The starting design is a nanobody against the metal-independent phosphoserine phosphatase (IPSP) of Arabidopsis thaliana.

Target: MGHEWIDAEREFKWSEDVKVESEVTEIVLVRHGETTWNAAGRIQGQIESDLNEVGLKQAVAIAERLGKEERPVAVYSSDLKRAKDTALMIAKTCFCPEVIEVPDLKERHVGSLQGLYWKEGAEKEPEAYSAFFSSQNDLEIPGGGESFDQLADRSMDALEQIAKKHKGERVIVVTHGGVLRAIYLRITQASSAGKLLNASVNVVHLRDQKWIIDSWSDVSHLSSVGFLQRGFDGDAKP

Starting design: EVQLVESGGGVVQPGGSLRLSCAASGFTFSDYGLHWYRQAAGIERELIASIYRIGSTNYVDSVKGRFTISRDNSENTMYLQMNSLRAEDTGLYYCAKERWRVHDSSGHTTEYFDYWGQGTLVTVSS

Folding the sequences together gives this model.
């Protein structure tokens, strides 16, 4: 067999194993469009806030982009309205007749920070604010908030369940900044996921039980519509 | 066919304890997160505790510190240890797996992938 280089270079595979060219499940993760609270710098967590005018245009832009790409077999969303509304626009444009709502994809519960403006968090809820930015992954945010580990565990469980139903297929999943950050960090073991922008496209692959980031934080479809530059949900800077 | 069967409910005085069980079949138990809900008379079901595939847990504030969710993957069983019970804990307790809903392109719900047990009654009264 000793021809390991030329055949691998040309055929990407080697002697063997169809598993080397096995199925790849592609999950296109989308952060929902801009909301009124995003624009106001107000902390949502699991509090509902509607897509604003920019957010609706962003939903159209992402739907048009994804409609020109390979058709997904399904569209998933969290149970929060801002994500579901974005997902419905995508499903319509991609000719997916259904949106599958998955509660474990909802944004991080951030406890007593929910409803506050970011600029007032440190003064009004110093303990919750400190917990949100803490590197202690099992520290729950005061006021019923989730630790990073709680968020990440349910986010990865949801992602694994979706992937299990769609081996070798392409699906769209609309979720939130905190969820996206948690998924990225669990897959990559990095210290940062970067800014997680509204209506960004973030692609992950599952092959042979291994998650791989294919691309992350792509906002190229938003050049004419625009987007907020600051990371707000789950990736706020100190 | 997915089956979830709750047991362990009963009548207990305030401050007492109960341990609920949820016996599961019809799926690979260790691959899924599981949840406890409760329903008081005239009120919608309330999520109270979750346990995820790798053991992470989450609780609502009203039960945190008093209730402990756990799982035994070798027995395909989830548990809820309830301590320091209060009158407001009275209700039907359900275990649940997968709480997915399907919406058509207009946003109307057309299908539920909610798997629930039949519930077990907990009554806390003096």
């Amino acid at each position: 067999m000793g021809h390991e280089w030329i055949d691998a270079e040309r055929e990407f595979k080697w002697s063997e194993d169809v598993k080397v060219e096995s199925e790849v499940t592609e999950i296109v993760l989308v952060r929902h469009g801009e909301t009124t609270w995003n624009a106001a710098g107000r902390i949502q967590g699991q509090i509902e806030s509607d897509l604003n005018e920019v957010g609706l245009k962003q939903a159209v832009a992402i739907a048009e982009r994804l409609g020109k790409e390979e058709r997904p077999v399904a569209v998933y969303s969290s149970d929060l309205k801002r994500a579901k509304d974005t997902a419905l626009m995508i499903a319509k444009t991609c000719f997916c007749p259904e949106v599958i709502e998955v509660p474990d994809l909802k944004e991080r519960h951030v406890g007593s920070l929910q409803g506050l403006y970011w600029k007032e968090g440190a003064e009004k809820e110093p303990e919750a604010y400190s917990a949100f930015f803490s590197s202690q992954n099992d520290l729950e945010i005061p006021g019923g908030g989730e630790s990073f580990d709680q968020l990440a565990d349910r986010s990865m469980d949801a992602l694994e369940q979706i992937a299990k139903k769609h081996k070798g297929e392409r699906v769209i999943v609309v979720t939130h900044g905190g969820v996206l950050r948690a998924i990225y960090l669990r897959i990559t073991q990095a210290s940062s996921a970067g800014k997680l922008l509204n209506a960004s496209v973030n692609v992950v692959h599952l092959r042979d039980q291994k998650w791989i980031i294919d691309s992350w934080s792509d906002v190229s479809h938003l050049s004419s519509v625009g987007f907020l530059q600051r990371g707000f949900d789950g990736d706020a800077k100190p | 066919e997915v089956q979830l069967v709750e047991s362990g409910g009963g009548v207990v005085q305030p401050g007492g304890s109960l341990r609920l069980s949820c016996a599961a079949s019809g799926f690979t138990f260790s691959d899924y997160g599981l949840h406890w809900y409760r329903q008081a008379a005239g009120i919608e079901r309330e999520l109270i505790a979750s346990i995820y595939r790798i053991g992470s847990t989450n609780y609502v504030d009203s039960v945190k510190g008093r209730f402990t969710i756990s799982r035994d993957n070798s027995e395909n069983t989830m548990y809820l240890q309830m301590n320091s019970l209060r009158a407001e804990d009275t209700g039907l307790y359900y275990c649940a797996k997968e709480r997915w809903r399907v919406h058509d392109s207009s946003g109307h719900t057309t299908e539920y992938f909610d798997y629930w047990g039949q519930g077990t009654l907990v009554t806390v009264s003096s």

Numbering is sequential along each chain, with no antibody scheme. The binder's CDR3 pairs with the target strand at V99 and E101, CDR1 meets target Q161 and K164, and CDR2 lies against an acidic surface around target D153.

All structures and effects of changes here are inferred from a model's predictions, not measured. Each design is built from the reference, the best design so far, and compared with it.

## Design 1: D31L and S56K

Problem: Binder D31 forms a salt bridge with target K164 and a backbone hydrogen bond to Q161. Binder S56 hydrogen-bonds to target D153. What do D31L and S56K do together?

Solution: By the model, binding becomes far less likely. The binder cannot be placed reliably, and the pair does not separate the two effects. Neither change is kept.

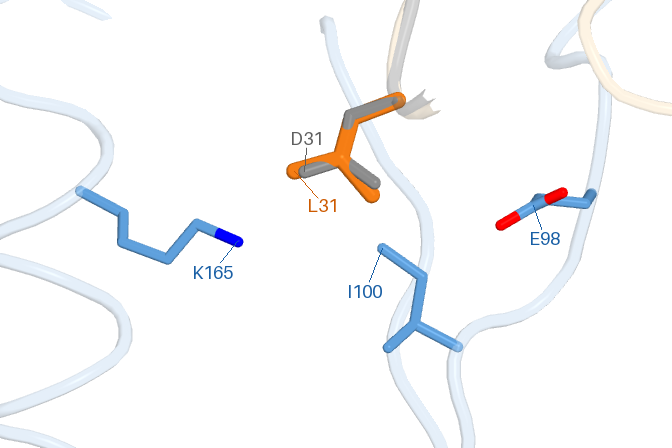
D31L with target E98, I100 and K165, the old binder overlaid on the new pose (old side chain gray, new orange, target blue). Each close-up shows one of several predicted models, with close polar atoms joined by dashes; the text goes by what most predictions agree on, which may be fewer bonds.

## Design 2: D31T

Problem: What if the only change is D31T, replacing the charged partner of target K164 with a small polar residue?

Solution: This design is also far less likely to bind, with no dependable modelled pose. The lost salt bridge probably matters, and D31 stays.

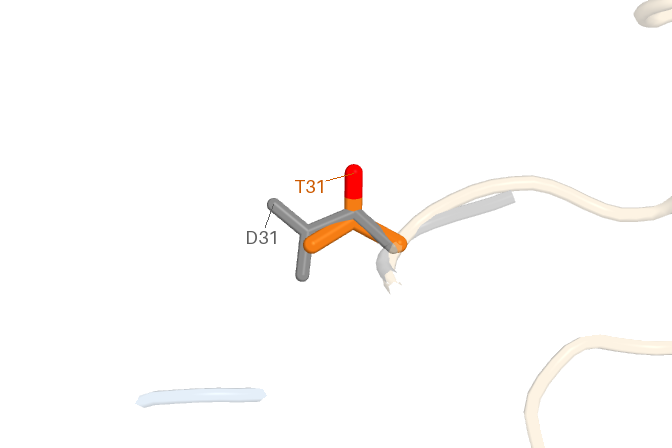
D31T, the old binder overlaid on the new pose, with no target residue near enough to draw.

## Design 3: N58S and H103F

Problem: In CDR2, N58 hydrogen-bonds to target E146. In CDR3, H103 rests against target K84 and hydrogen-bonds to E101. How do N58S and H103F fare?

Solution: The predicted chance of binding is about the same, so the reference stands. Both hydrogen bonds go, but F103 preserves the packing and the backbone pairing with target V99. New CDR2 contacts with target Q150 and D153 may offset the losses.

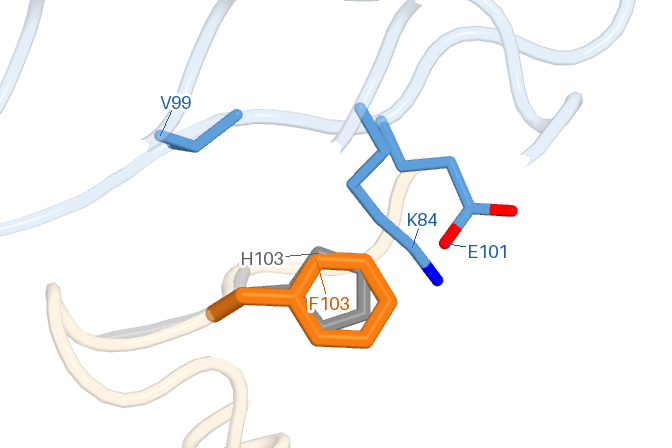
H103F with target K84, V99 and E101.

## Design 4: G33A and H103Y

Problem: G33 in CDR1 only grazes target D157, while binder H103 lies against target K84 and E101. What follows from G33A with H103Y?

Solution: The model finds binding more likely, and this becomes the reference. Y103 hydrogen-bonds to target S77 and the K84 backbone, and adds packing against L88 and V99. A33 still only grazes the target. The tyrosine's reach and hydroxyl are a plausible cause, though neither change is tested alone.

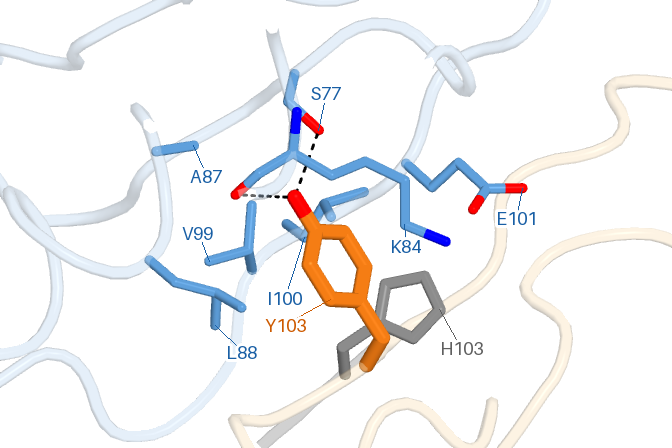
H103Y with target residues including S77, K84, L88 and V99.

## Design 5: N58A and Y103H

Problem: Binder N58 bonds to target E146, and binder Y103 to target S77 and K84. What happens with N58A and Y103H?

Solution: Binding is predicted to be far less likely, and both are dropped. No reliable pose emerges. Losing hydrogen bonds in two loops at once may be too costly, although design 3 tolerates other changes at these positions.

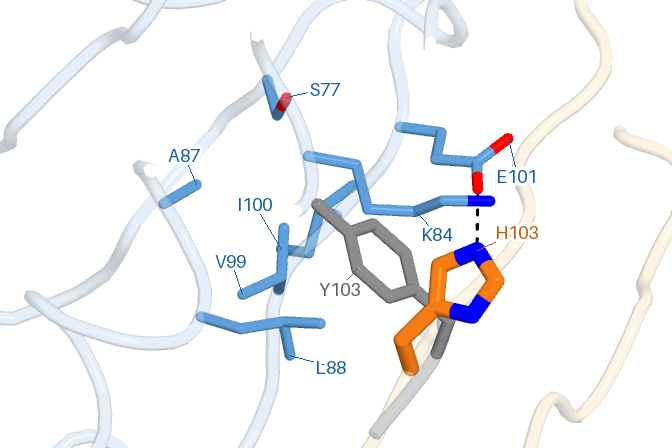
Y103H with target residues including S77, K84 and E101.

## Design 6: Y32H and Y103H

Problem: Y32 in CDR1 leans on target Q161, and binder Y103 reaches target S77 and L88. What is the effect of Y32H with Y103H?

Solution: The design is far less likely to bind, by the model, and is set aside. Its placement is uncertain, so contacts cannot show which smaller ring is responsible.

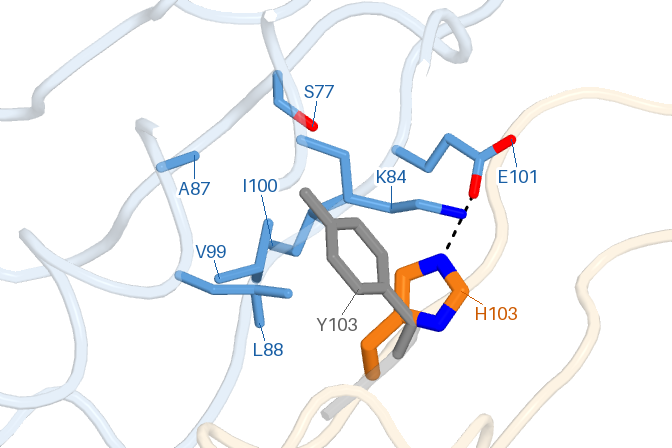
Y103H with target residues including S77, L88 and V99.

## Design 7: Y32R and Y103H

Problem: Suppose the ring against target Q161 gives way to a long, positive side chain. How does Y32R do alongside Y103H?

Solution: Again the model rates binding far less likely, with no trustworthy pose, and the reference holds. Designs 5 to 7 share Y103H, which casts suspicion on it, but each carries a second change.

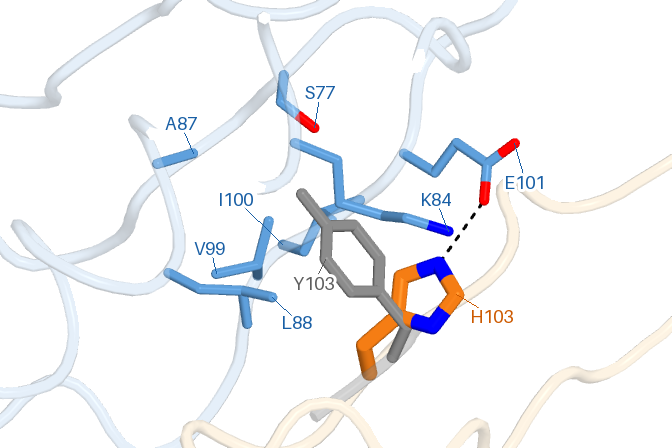
Y103H with target residues including K84, A87 and L88.

## Design 8: R101N

Problem: R101 in CDR3 lies against target E101 and pairs with it backbone to backbone. What does R101N do?

Solution: It leaves predicted binding about as likely as before, and is not kept. N101 retains both contacts and adds a hydrogen bond to E101, while binder K64 loses its salt bridge to target E140. The backbone may matter more here than the side chain.

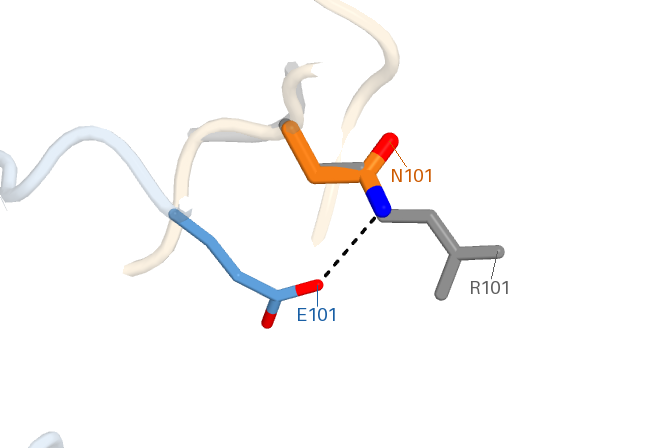
R101N with target E101.

## Design 9: I54A

Problem: I54 in CDR2 presses against target D153. What comes of shortening it with I54A?

Solution: The design is more likely to bind, by the model, and becomes the reference. A54 hardly reaches D153, and binder S56 now meets target Q150. A bulky hydrophobic group probably suits this spot poorly, since a carboxylate prefers water or polar partners.

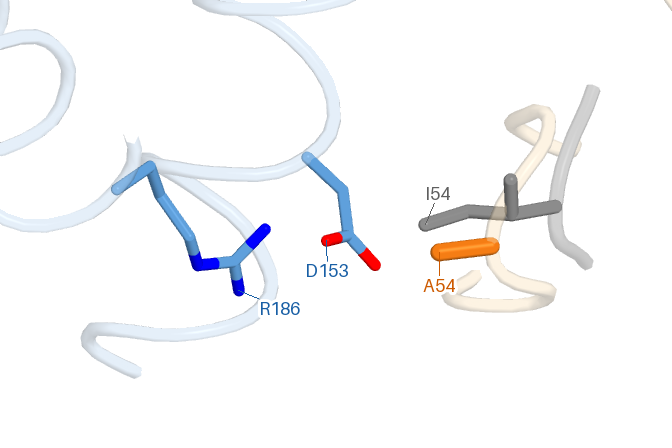
I54A with target D153 and R186.

## Design 10: H35W

Problem: H35 in CDR1 makes only glancing contact with target D104. How does the larger ring of H35W fare?

Solution: The modelled likelihood of binding is essentially unchanged, so H35 stays. W35 also just brushes target D104, while some contacts shift elsewhere. Bulk alone seems to offer little.

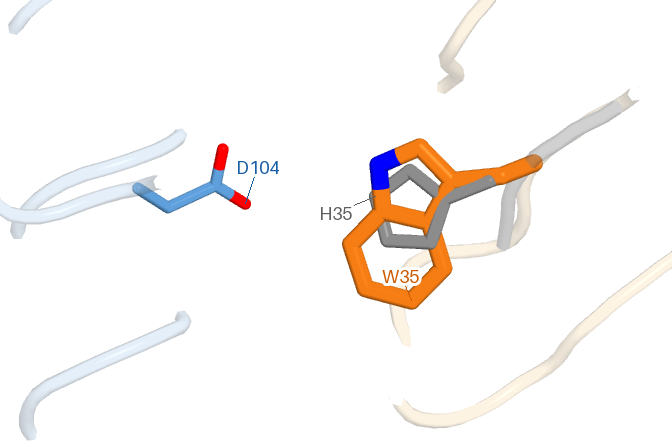
H35W with target D104.

## Design 11: H35Y

Problem: What if that same histidine, at the edge of target D104, undergoes H35Y?

Solution: Binding becomes more likely in the prediction, making this the reference. Y35 sits against target D104 and hydrogen-bonds to it, and binder Y112 gains contact with target I100. The hydroxyl apparently reaches the carboxylate in a way that histidine and tryptophan do not.

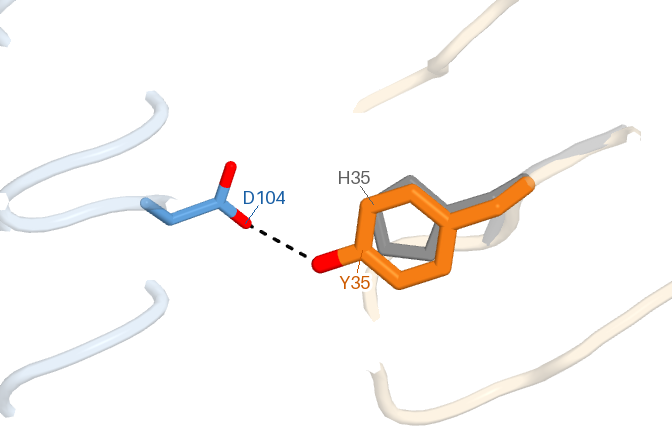
H35Y with target D104.

## Design 12: Y35R

Problem: Binder Y35 hydrogen-bonds to the acidic target D104. What does a positive charge, Y35R, do here?

Solution: By the model, this design is less likely to bind, and Y35 stays. R35 forms a salt bridge with target D104, but binder R99 loses its own bridge to that residue and its contact with target P103. The two arginines may compete for one partner.

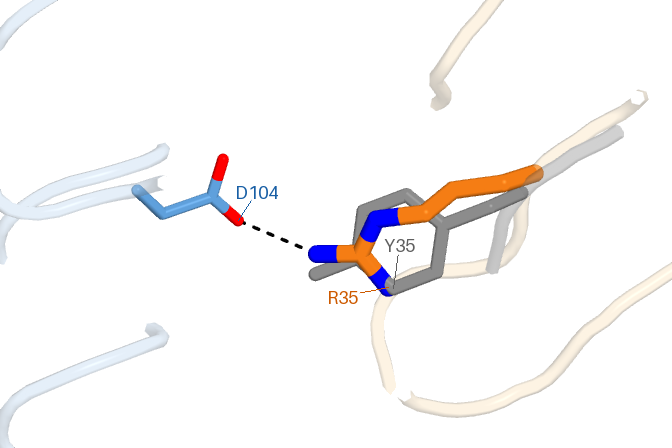
Y35R with target D104.

## Design 13: Y32D

Problem: Binder Y32 rests on target Q161, close to K164. What results from Y32D?

Solution: The model makes binding less likely, so Y32 is retained. D32 hydrogen-bonds to target Q161 and bridges to K164, but binder D31 loses its bridge there, and binder R53 switches from target D157 to E160. The change seems to sacrifice ring packing while merely relocating salt bridges.

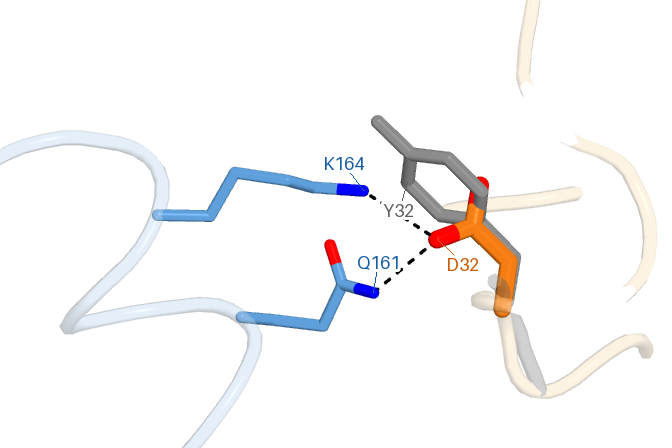
Y32D with target Q161 and K164.

## Design 14: Y112D

Problem: Y112 in CDR3 lies across target I100 and K165. How does Y112D affect the design?

Solution: It is predicted to be less likely to bind, and the change is dropped. D112 makes no lasting target contact, and binder Y103 loses its bond to the backbone of target K84. A short, charged side chain probably cannot cover the nonpolar surface that the ring does.

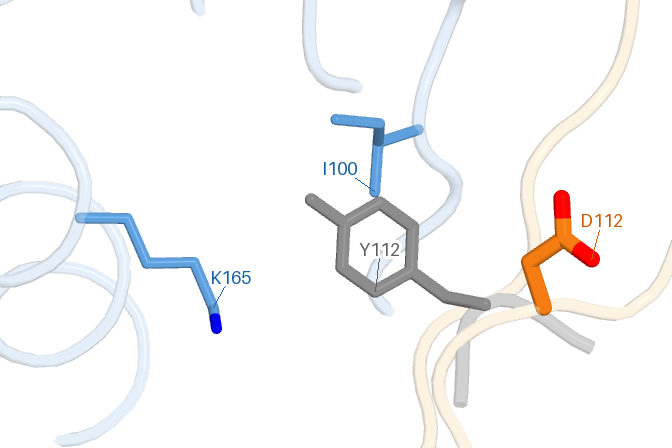
Y112D with target I100 and K165.

## What the predictions favor

The best overall is design 11, carrying G33A, H35Y, I54A and H103Y. By the model, it is far more likely to bind than the start, and its interface is predicted with confidence.

Final design: EVQLVESGGGVVQPGGSLRLSCAASGFTFSDYALYWYRQAAGIERELIASIYRAGSTNYVDSVKGRFTISRDNSENTMYLQMNSLRAEDTGLYYCAKERWRVYDSSGHTTEYFDYWGQGTLVTVSS

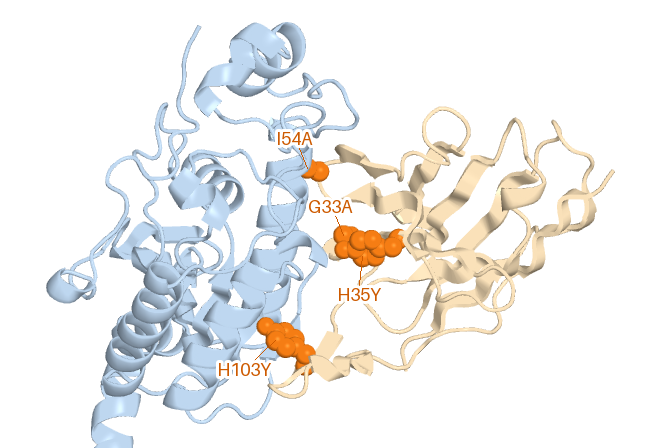
The final complex, target pale blue and binder pale orange, with side chains that differ from the start as orange spheres.

The predictions favor a CDR3 that pairs its backbone with the target strand and surrounds it with aromatic rings. Binder Y103 combines packing with hydrogen bonds to target S77 and K84, and binder Y112 covers target I100 and K165. Binder W100, never varied, nestles among target Y76, I100, V102 and I162.

In CDR1, they favor aspartate at 31 for target K164, tyrosine at 32 against target Q161, and tyrosine at 35 to reach target D104. In CDR2, they favor a small residue at 54, while Y52, R53 and S56 supply polar contacts to the acidic surface.

They argue against removing the charge at binder position 31, trading interface tyrosines for charged residues, placing hydrophobic bulk at 54 beside target D153, and adding a charge that competes for target D104 or K164, which already have partners.